Designing a minibinder for the TPR_REGION domain-containing protein from Onchocercidae

How does a small protein hold a surface that is greasy in one place, studded with asparagines in another, and charged around the edges? Each character asks for a different partner. Hydrophobic side chains want to be buried together, amides want hydrogen bonds, and charges want their opposites nearby. That is the problem posed by this target, the TPR_REGION domain-containing protein from Onchocercidae. Tetratricopeptide repeats are paired helices that often serve as docking surfaces for other proteins.

Target sequence: MEWRNELDLYESGLQVCPNNAKIHYNIAKIMADNGDINRATVNYINALRLNPTYENAMNNLANIYLKYDRNIEAEQLLRKAIKIRPSFAAAWMNLGLAQLAQKRYKVNI
Starting minibinder, 72 residues: DDDDDDDEKLKRLILKALNFLRFIADVLENNPGISKRKIKKLLDTYQELVKEVKEADDDDDDDDVQIAEFKV

Folding the sequences together gives this model.
Amino acid sequence: MEWRNELDLYESGLQVCPNNAKIHYNIAKIMADNGDINRATVNYINALRLNPTYENAMNNLANIYLKYDRNIEAEQLLRKAIKIRPSFAAAWMNLGLAQLAQKRYKVNI
Amino acid sequence: DDDDDDDEKLKRLILKALNFLRFIADVLENNPGISKRKIKKLLDTYQELVKEVKEADDDDDDDDVQIAEFKV
Repeated sequence: MEWRNELDLYESGLQVCPNNAKIHYNIAKIMADNGDINRATVNYINALRLNPTYENAMNNLANIYLKYDRNIEAEQLLRKAIKIRPSFAAAWMNLGLAQLAQKRYKVNI
Repeated sequence: DDDDDDDEKLKRLILKALNFLRFIADVLENNPGISKRKIKKLLDTYQELVKEVKEADDDDDDDDVQIAEFKV
């Protein structure tokens, strides 16, 4: 119930600021944490449509892709996130996981 | 260039964790009868390396970014 109240707050924020990428990002996190992967995916994609360089959204969307064995799509997002912020440790770790899942054993940092 | 020492430490920790992850994958592939106790020890060591990577990351504001789980 408490996460529903937080979700209601973010959804009210969209009525006031419908083009706010951070709000979509926060909705996606709530949806993913509560097992609604489809709505999480849609909201991460909306965050990236509104802010195409949103590296945290790239990383978390890539993490969803890794969970469902979409490893090439995950790698593409993670390489973009690293290009935006080369010190993004989570993105580097997730890139290594994506490459391992594809049976590629070299990670060049 | 001296201002990159923290970045070099982070890169070494990331590489160390990923190299250990590849080691675990090789052990599992080559030892299908490995005991659950040995698997747990390997995964615990990997999780300690992931913790070191997270602690070395200067961006404490990334509290909601996720690192994927390695599935056995």

Every structure and every outcome here is computed, not measured, so read each effect on binding as a model's prediction.

On the target, W92, M93, L97, L100, V107 and I109 offer hydrophobic surface. N56, N59, N60, N63 and N94 offer amides, while K29, R85 and K103 bring positive charge. The starting binder lays its helix 1 along the hydrophobic part, adds a few contacts from helix 2, and runs an aspartate-rich loop and tail past the asparagines. The starting design is the first incumbent. Each round makes one or more replacements in the incumbent, and a variant predicted to be better takes its place.

1. I'd welcome your opinion on A68I, in the binder's tail: does it push predicted affinity up or down?
Result: Down, by a large margin in the prediction, and the incumbent stays. A68 packs against the target's L66, and its backbone hydrogen-bonds to N94. With I68 the model offers no placement it can trust, so there are no new contacts to read. A likely reason is size: isoleucine is much bulkier than alanine, and the space here may be small.

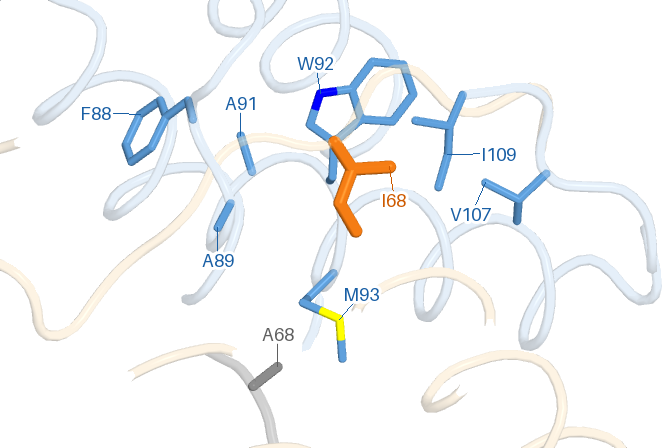
A68I laid onto the earlier design's pose, with the old side chain gray, the new one orange and target residues, including W92, M93 and I109, blue. Throughout, dashed lines are the polar contacts of just the one model drawn; the text goes by what most predictions agree on, which may be fewer bonds.

2. Would you kindly tell me whether V65S + A68V, two replacements in the tail, binds more tightly or more loosely than the incumbent?
Result: More loosely, the model predicts, and the incumbent stays. V65 packs on the target's N56, F88 and A90. S65 keeps F88 and hydrogen-bonds to N56, but loses A90. V68 keeps the backbone bond to N94 and touches N63, L66 and I109, so it gains contacts without a predicted benefit. Perhaps the small, polar serine gives up useful hydrophobic packing, though the pair cannot be separated.

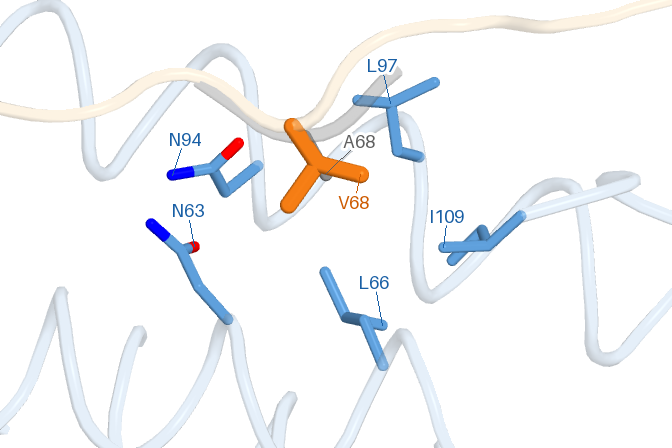
A68V, with target residues N63, L66, N94, L97 and I109.

3. What does D64Y, in the loop before the tail, do to the binder's predicted affinity?
Result: Lowers it greatly, and the incumbent stays. D64 forms a salt bridge with the target's K29, while its backbone hydrogen-bonds to N60. For Y64 the model cannot settle on a position. The large aromatic ring may simply be too big for a spot where the backbone itself sits close to the target.

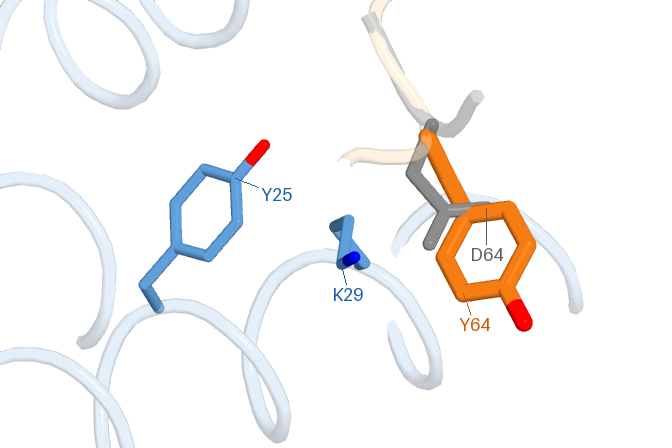
D64Y, with target residues Y25 and K29.

4. And D57W + D62Y, two aromatic rings placed in the aspartate-rich loop: do you expect predicted affinity to rise or fall?
Result: Fall, plainly, and the incumbent stays. D57 packs on the target's A89, and D62 hydrogen-bonds to N56. Neither new side chain has a dependable modelled position. Two bulky rings may be hard for this loop to accommodate, but the round does not show which one matters more.

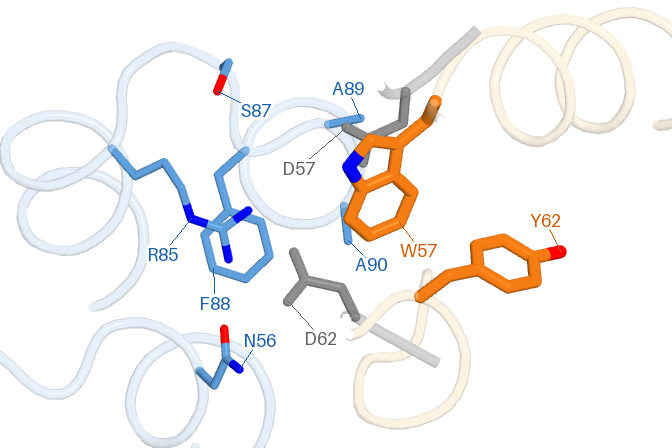
D57W and D62Y, with target residues including N56, R85, F88 and A89.

5. Does the L18V variant, changed in the middle of helix 1, bind more tightly or more loosely than the incumbent?
Result: Much more loosely, by prediction, and the incumbent stays. L18 packs on the target's M93 and V107. V18 has no reliable modelled pose. Valine is just as hydrophobic in character but shorter, so a plausible reading is that it reaches less of the target's surface.

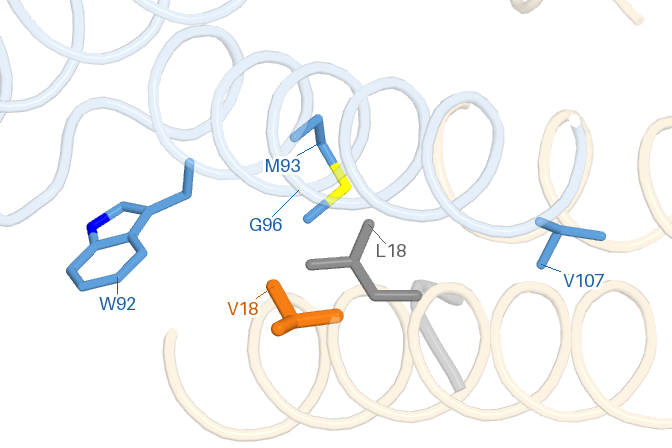
L18V, with target residues W92, M93, G96 and V107.

6. What happens to predicted affinity with L15V + Y46N, one replacement in each helix?
Result: It drops sharply, and the incumbent stays. L15 only grazes the target's V107 and I109, whereas Y46 packs on M93. Neither replacement is placed with confidence. Asparagine is smaller and more polar than tyrosine, which may suit M93 poorly, but the two changes arrive together and share the result.

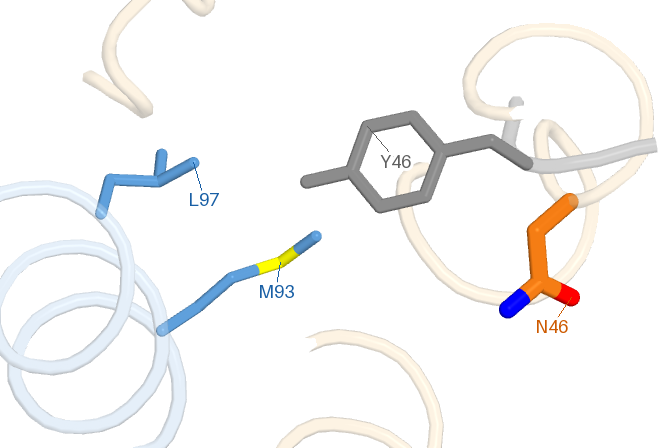
Y46N, with target residues M93 and L97.

7. Consider K38E + E69F, one in helix 2 and one in the tail. Up or down?
Result: Down, and far down in the prediction, so the incumbent stays. Neither K38 nor E69 has a steady contact with the target beforehand, and the model gives no trustworthy position for E38 or F69. The contacts do not explain this loss.

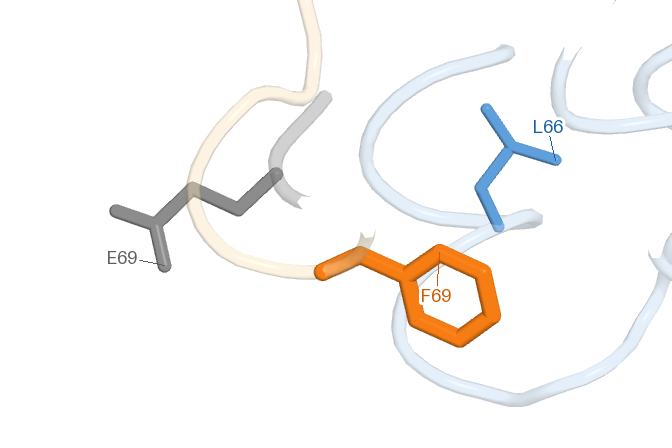
E69F, with target residue L66.

8. Position 64 returns, this time as D64G. Is the variant a tighter or a looser binder than the incumbent?
Result: Tighter, the model predicts, and D64G becomes the incumbent. The salt bridge with the target's K29 disappears, yet the backbone hydrogen bond to N60 remains. Next door, the backbone of D63 gains one to Y25. Glycine has no side chain to fit in, so it may let the loop lie close to the target, and that would seem to matter more than the lost charge pair.

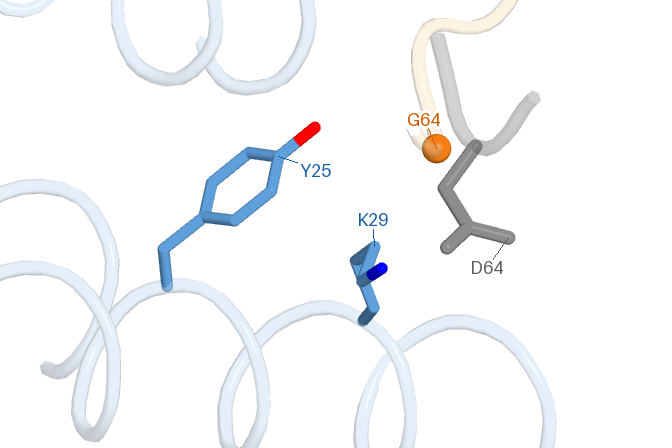
D64G, with target residues Y25 and K29.

9. What does I14G + V50K, one replacement in each helix, do for predicted affinity?
Result: Raises it, and both replacements are carried forward. I14 packs on the target's A89, W92, M93 and I109, and G14 merely grazes the first three. K50 now packs on M93, which V50 hardly met. Elsewhere D7 and L10 reach S87 and K11 reaches P86, while L10 loses A89, L15 loses I109 and L18 loses M93. Removing the bulky isoleucine may let helix 1 settle differently, but the credit cannot be divided.

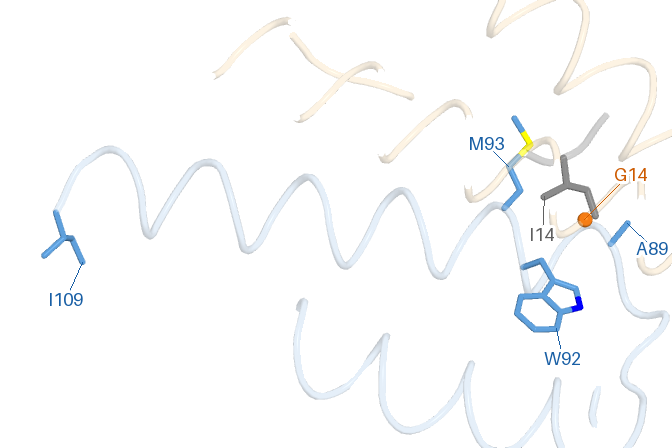
I14G, with target residues A89, W92, M93 and I109.

10. Now L18I + R22L, both in helix 1. Your opinion: does predicted affinity go up or down?
Result: Down, steeply, and the incumbent stays. L18 now packs on the target's W92 and L95, and R22 hydrogen-bonds to Q99. I18 meets only G96, while L22 packs on L100 and Y105. L21 also loses M93 and G96, although D57 gains a salt bridge with R85. Leucine cannot replace arginine's hydrogen bond, which may be part of the cost, but neither change is tested alone here.

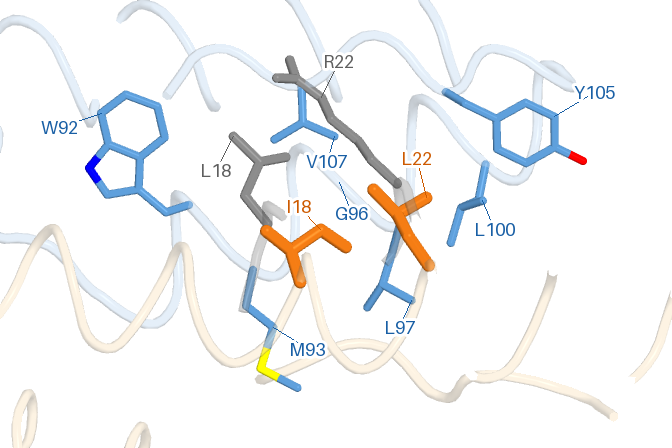
L18I and R22L, with target residues including W92, G96, L100 and Y105.

11. Would L18F, at the same helix 1 position, bind more tightly or more loosely than the incumbent?
Result: Neither; predicted binding is about the same, and the incumbent stays. F18 keeps the target's W92 and L95 and adds G96 and Q99, while D57 loses F88. Phenylalanine is large and hydrophobic, which probably lets it do leucine's job without improving on it.

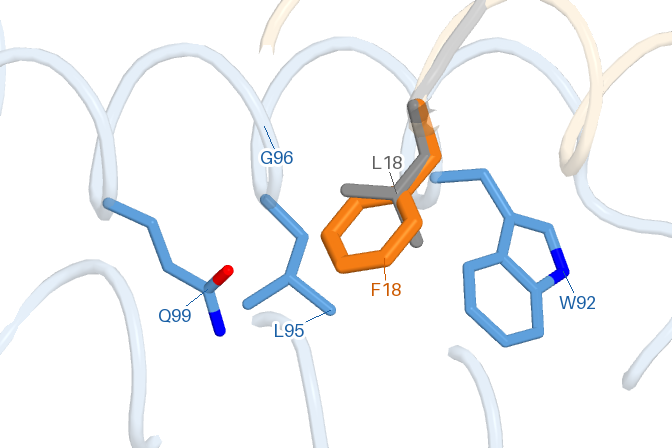
L18F, with target residues W92, L95, G96 and Q99.

12. What does D57M + E69P, in the loop and the tail, do to the binder's predicted affinity?
Result: Raises it, and both replacements join the incumbent. This is surprising, because D57 packs on the target's F88 and A89 and its side chain hydrogen-bonds to the backbone of A89 and A90, whereas M57 has no lasting contact. P69 only brushes L97. A25 gains K103, L28 gains Y105 and the backbone of D61 gains N56, against losses at L49, D63 and Q66. Proline's rigidity may steady the tail, but the contacts do not settle the matter.

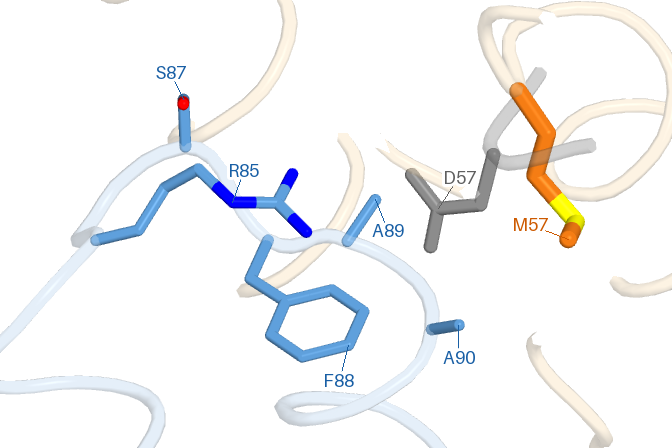
D57M, with target residues R85, S87, F88, A89 and A90.

13. D7K reverses a charge near the start of helix 1. Up or down?
Result: Neither direction, it seems; the prediction is about level, and the incumbent stays. D7 packs on the target's S87, and so does K7. Serine is uncharged, which may be why the sign of the charge counts for little. Elsewhere, F70 gains L97 and the backbone of D63 gains N56, while A25 loses K103 and L28 loses Y105.

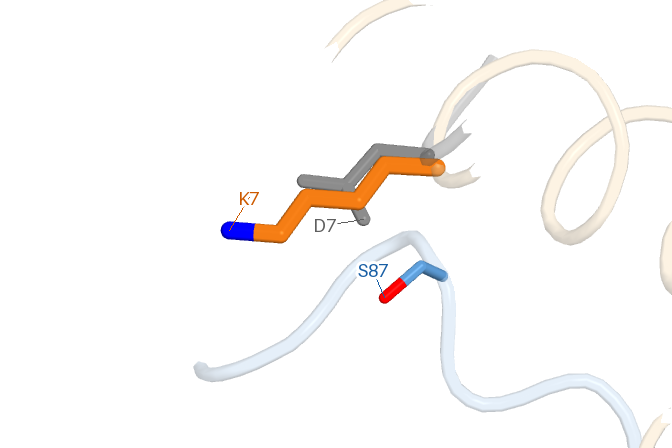
D7K, with target residue S87.

14. Please tell me whether L15V + F70V, in helix 1 and the tail, holds the target more tightly or more loosely than the incumbent.
Result: Neither; the model rates it about equal, and the incumbent stays. V15 packs on the target's W92 just as L15 does. F70 packs on L100 and I109, while V70 turns to L97 instead. Both positions remain hydrophobic, which may be enough here.

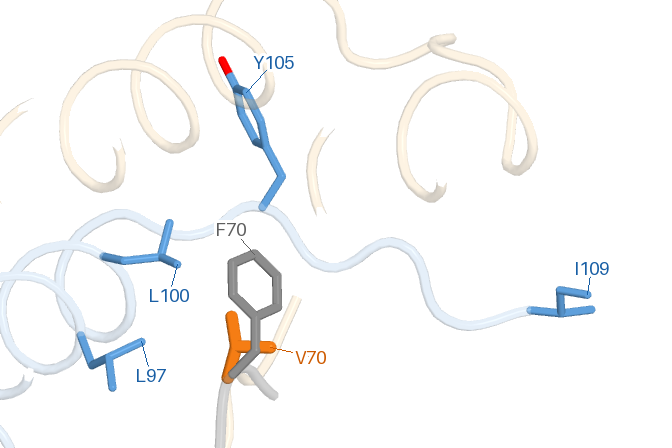
F70V, with target residues L97, L100, Y105 and I109.

15. L18F comes back, now in the newer incumbent. What does it do to predicted affinity?
Result: Nothing meaningful; it holds steady, and the incumbent stays. F18 again keeps the target's W92 and L95 and adds G96 and Q99. R22 also moves out of the close, like-charged approach it makes to R79. As before, a large hydrophobic side chain seems an adequate substitute for leucine.

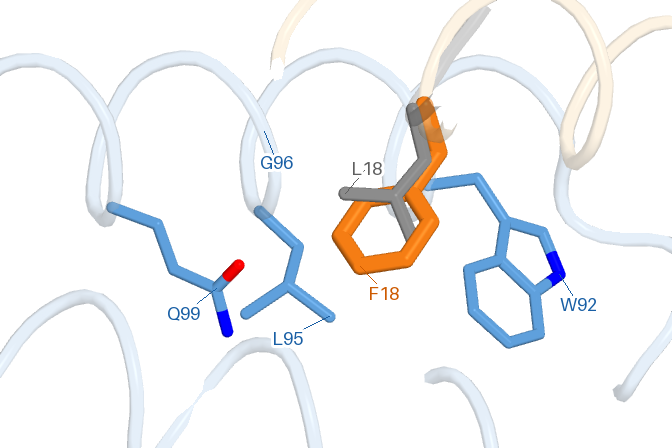
L18F in the newer incumbent, with target residues W92, L95, G96 and Q99.

16. I'd like your view on L21Q + I67V, in helix 1 and the tail: up or down?
Result: Down, by a wide predicted margin, and the incumbent stays. L21 packs on the target's M93, G96 and L97, but Q21 loses M93. V67 keeps both of I67's partners, A90 and M93. The whole pose shifts, and L18 loses L95 while A25 loses K103. A polar glutamine may sit poorly against hydrophobic surface, although I67V cannot be cleared.

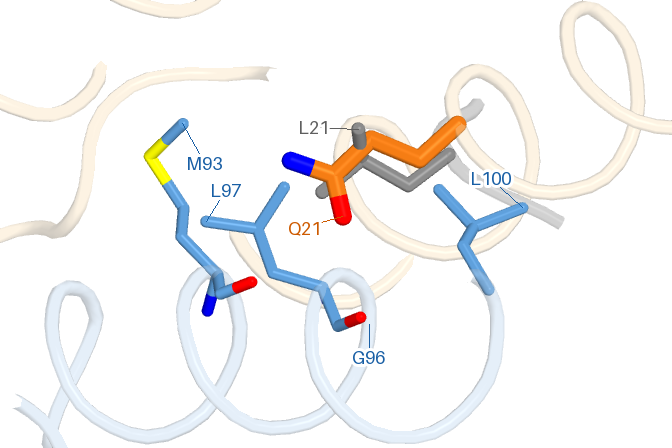
L21Q, with target residues M93, G96, L97 and L100.

17. Is L18G + Q66E, in helix 1 and the tail, a tighter or a looser binder than the incumbent?
Result: Far looser, in the prediction, and the incumbent stays. L18 packs on the target's W92 and L95, while G18 has only faint contact with W92, M93 and G96. Q66 hydrogen-bonds to D33; E66 instead sits near that like charge, though it gains a salt bridge with K29 and keeps its backbone bonds to N59, N60, N63 and N94. The lost leucine side chain is a plausible cause, but the new charge near D33 may contribute.

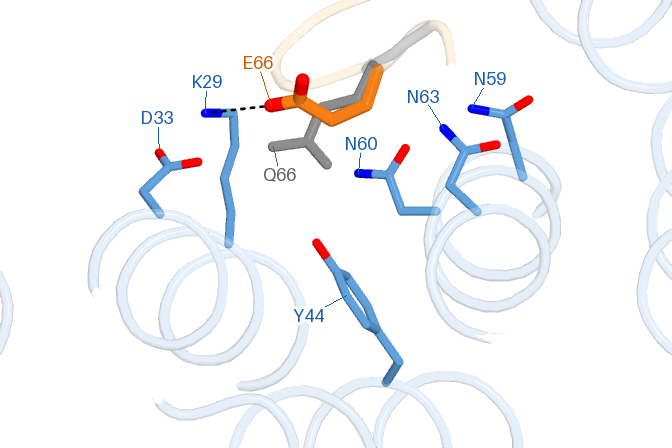
Q66E, with target residues including K29, D33, N59, N60 and N63.

The best design overall is therefore the incumbent from round 12. It carries I14G, V50K, D57M, D64G and E69P, and is predicted to bind far better than the starting design.

Final sequence: DDDDDDDEKLKRLGLKALNFLRFIADVLENNPGISKRKIKKLLDTYQELKKEVKEAMDDDDDDGVQIAPFKV

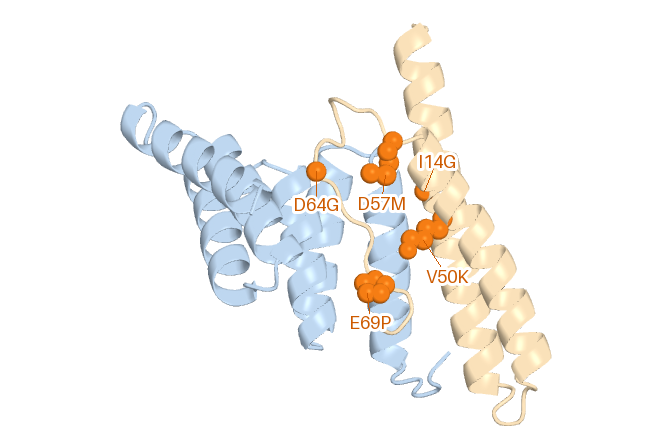
The whole final complex, target pale blue and binder pale orange, with the side chains that differ from the start as orange spheres.

What, then, does this target want from a binder? The predictions favor a hydrophobic face on helix 1. Position 18 wants a large side chain that reaches W92 and L95: leucine and phenylalanine serve equally, valine alone is much worse, and isoleucine and glycine fail in company with other changes. Position 21 appears to want leucine against M93, G96 and L97, though its one test is shared. Position 15 tolerates valine in one pairing. In helix 2, Y46 and K50 both pack on M93, and Y46 looks worth keeping, with the same caution.

The loop and tail ask for something else. Position 64 favors glycine over aspartate and strongly disfavors tyrosine, so small size seems to outweigh the salt bridge with K29. Position 68 favors alanine; isoleucine is far worse, and valine is worse alongside V65S. Q66 suits the asparagine-rich stretch through its backbone bonds, with its side chain facing D33, so a negative charge there is a risk. The predictions also advise against paired aromatic rings at 57 and 62, and against trusting contact counts alone, since D57M gives up its contacts in a pair of changes that is still predicted to help.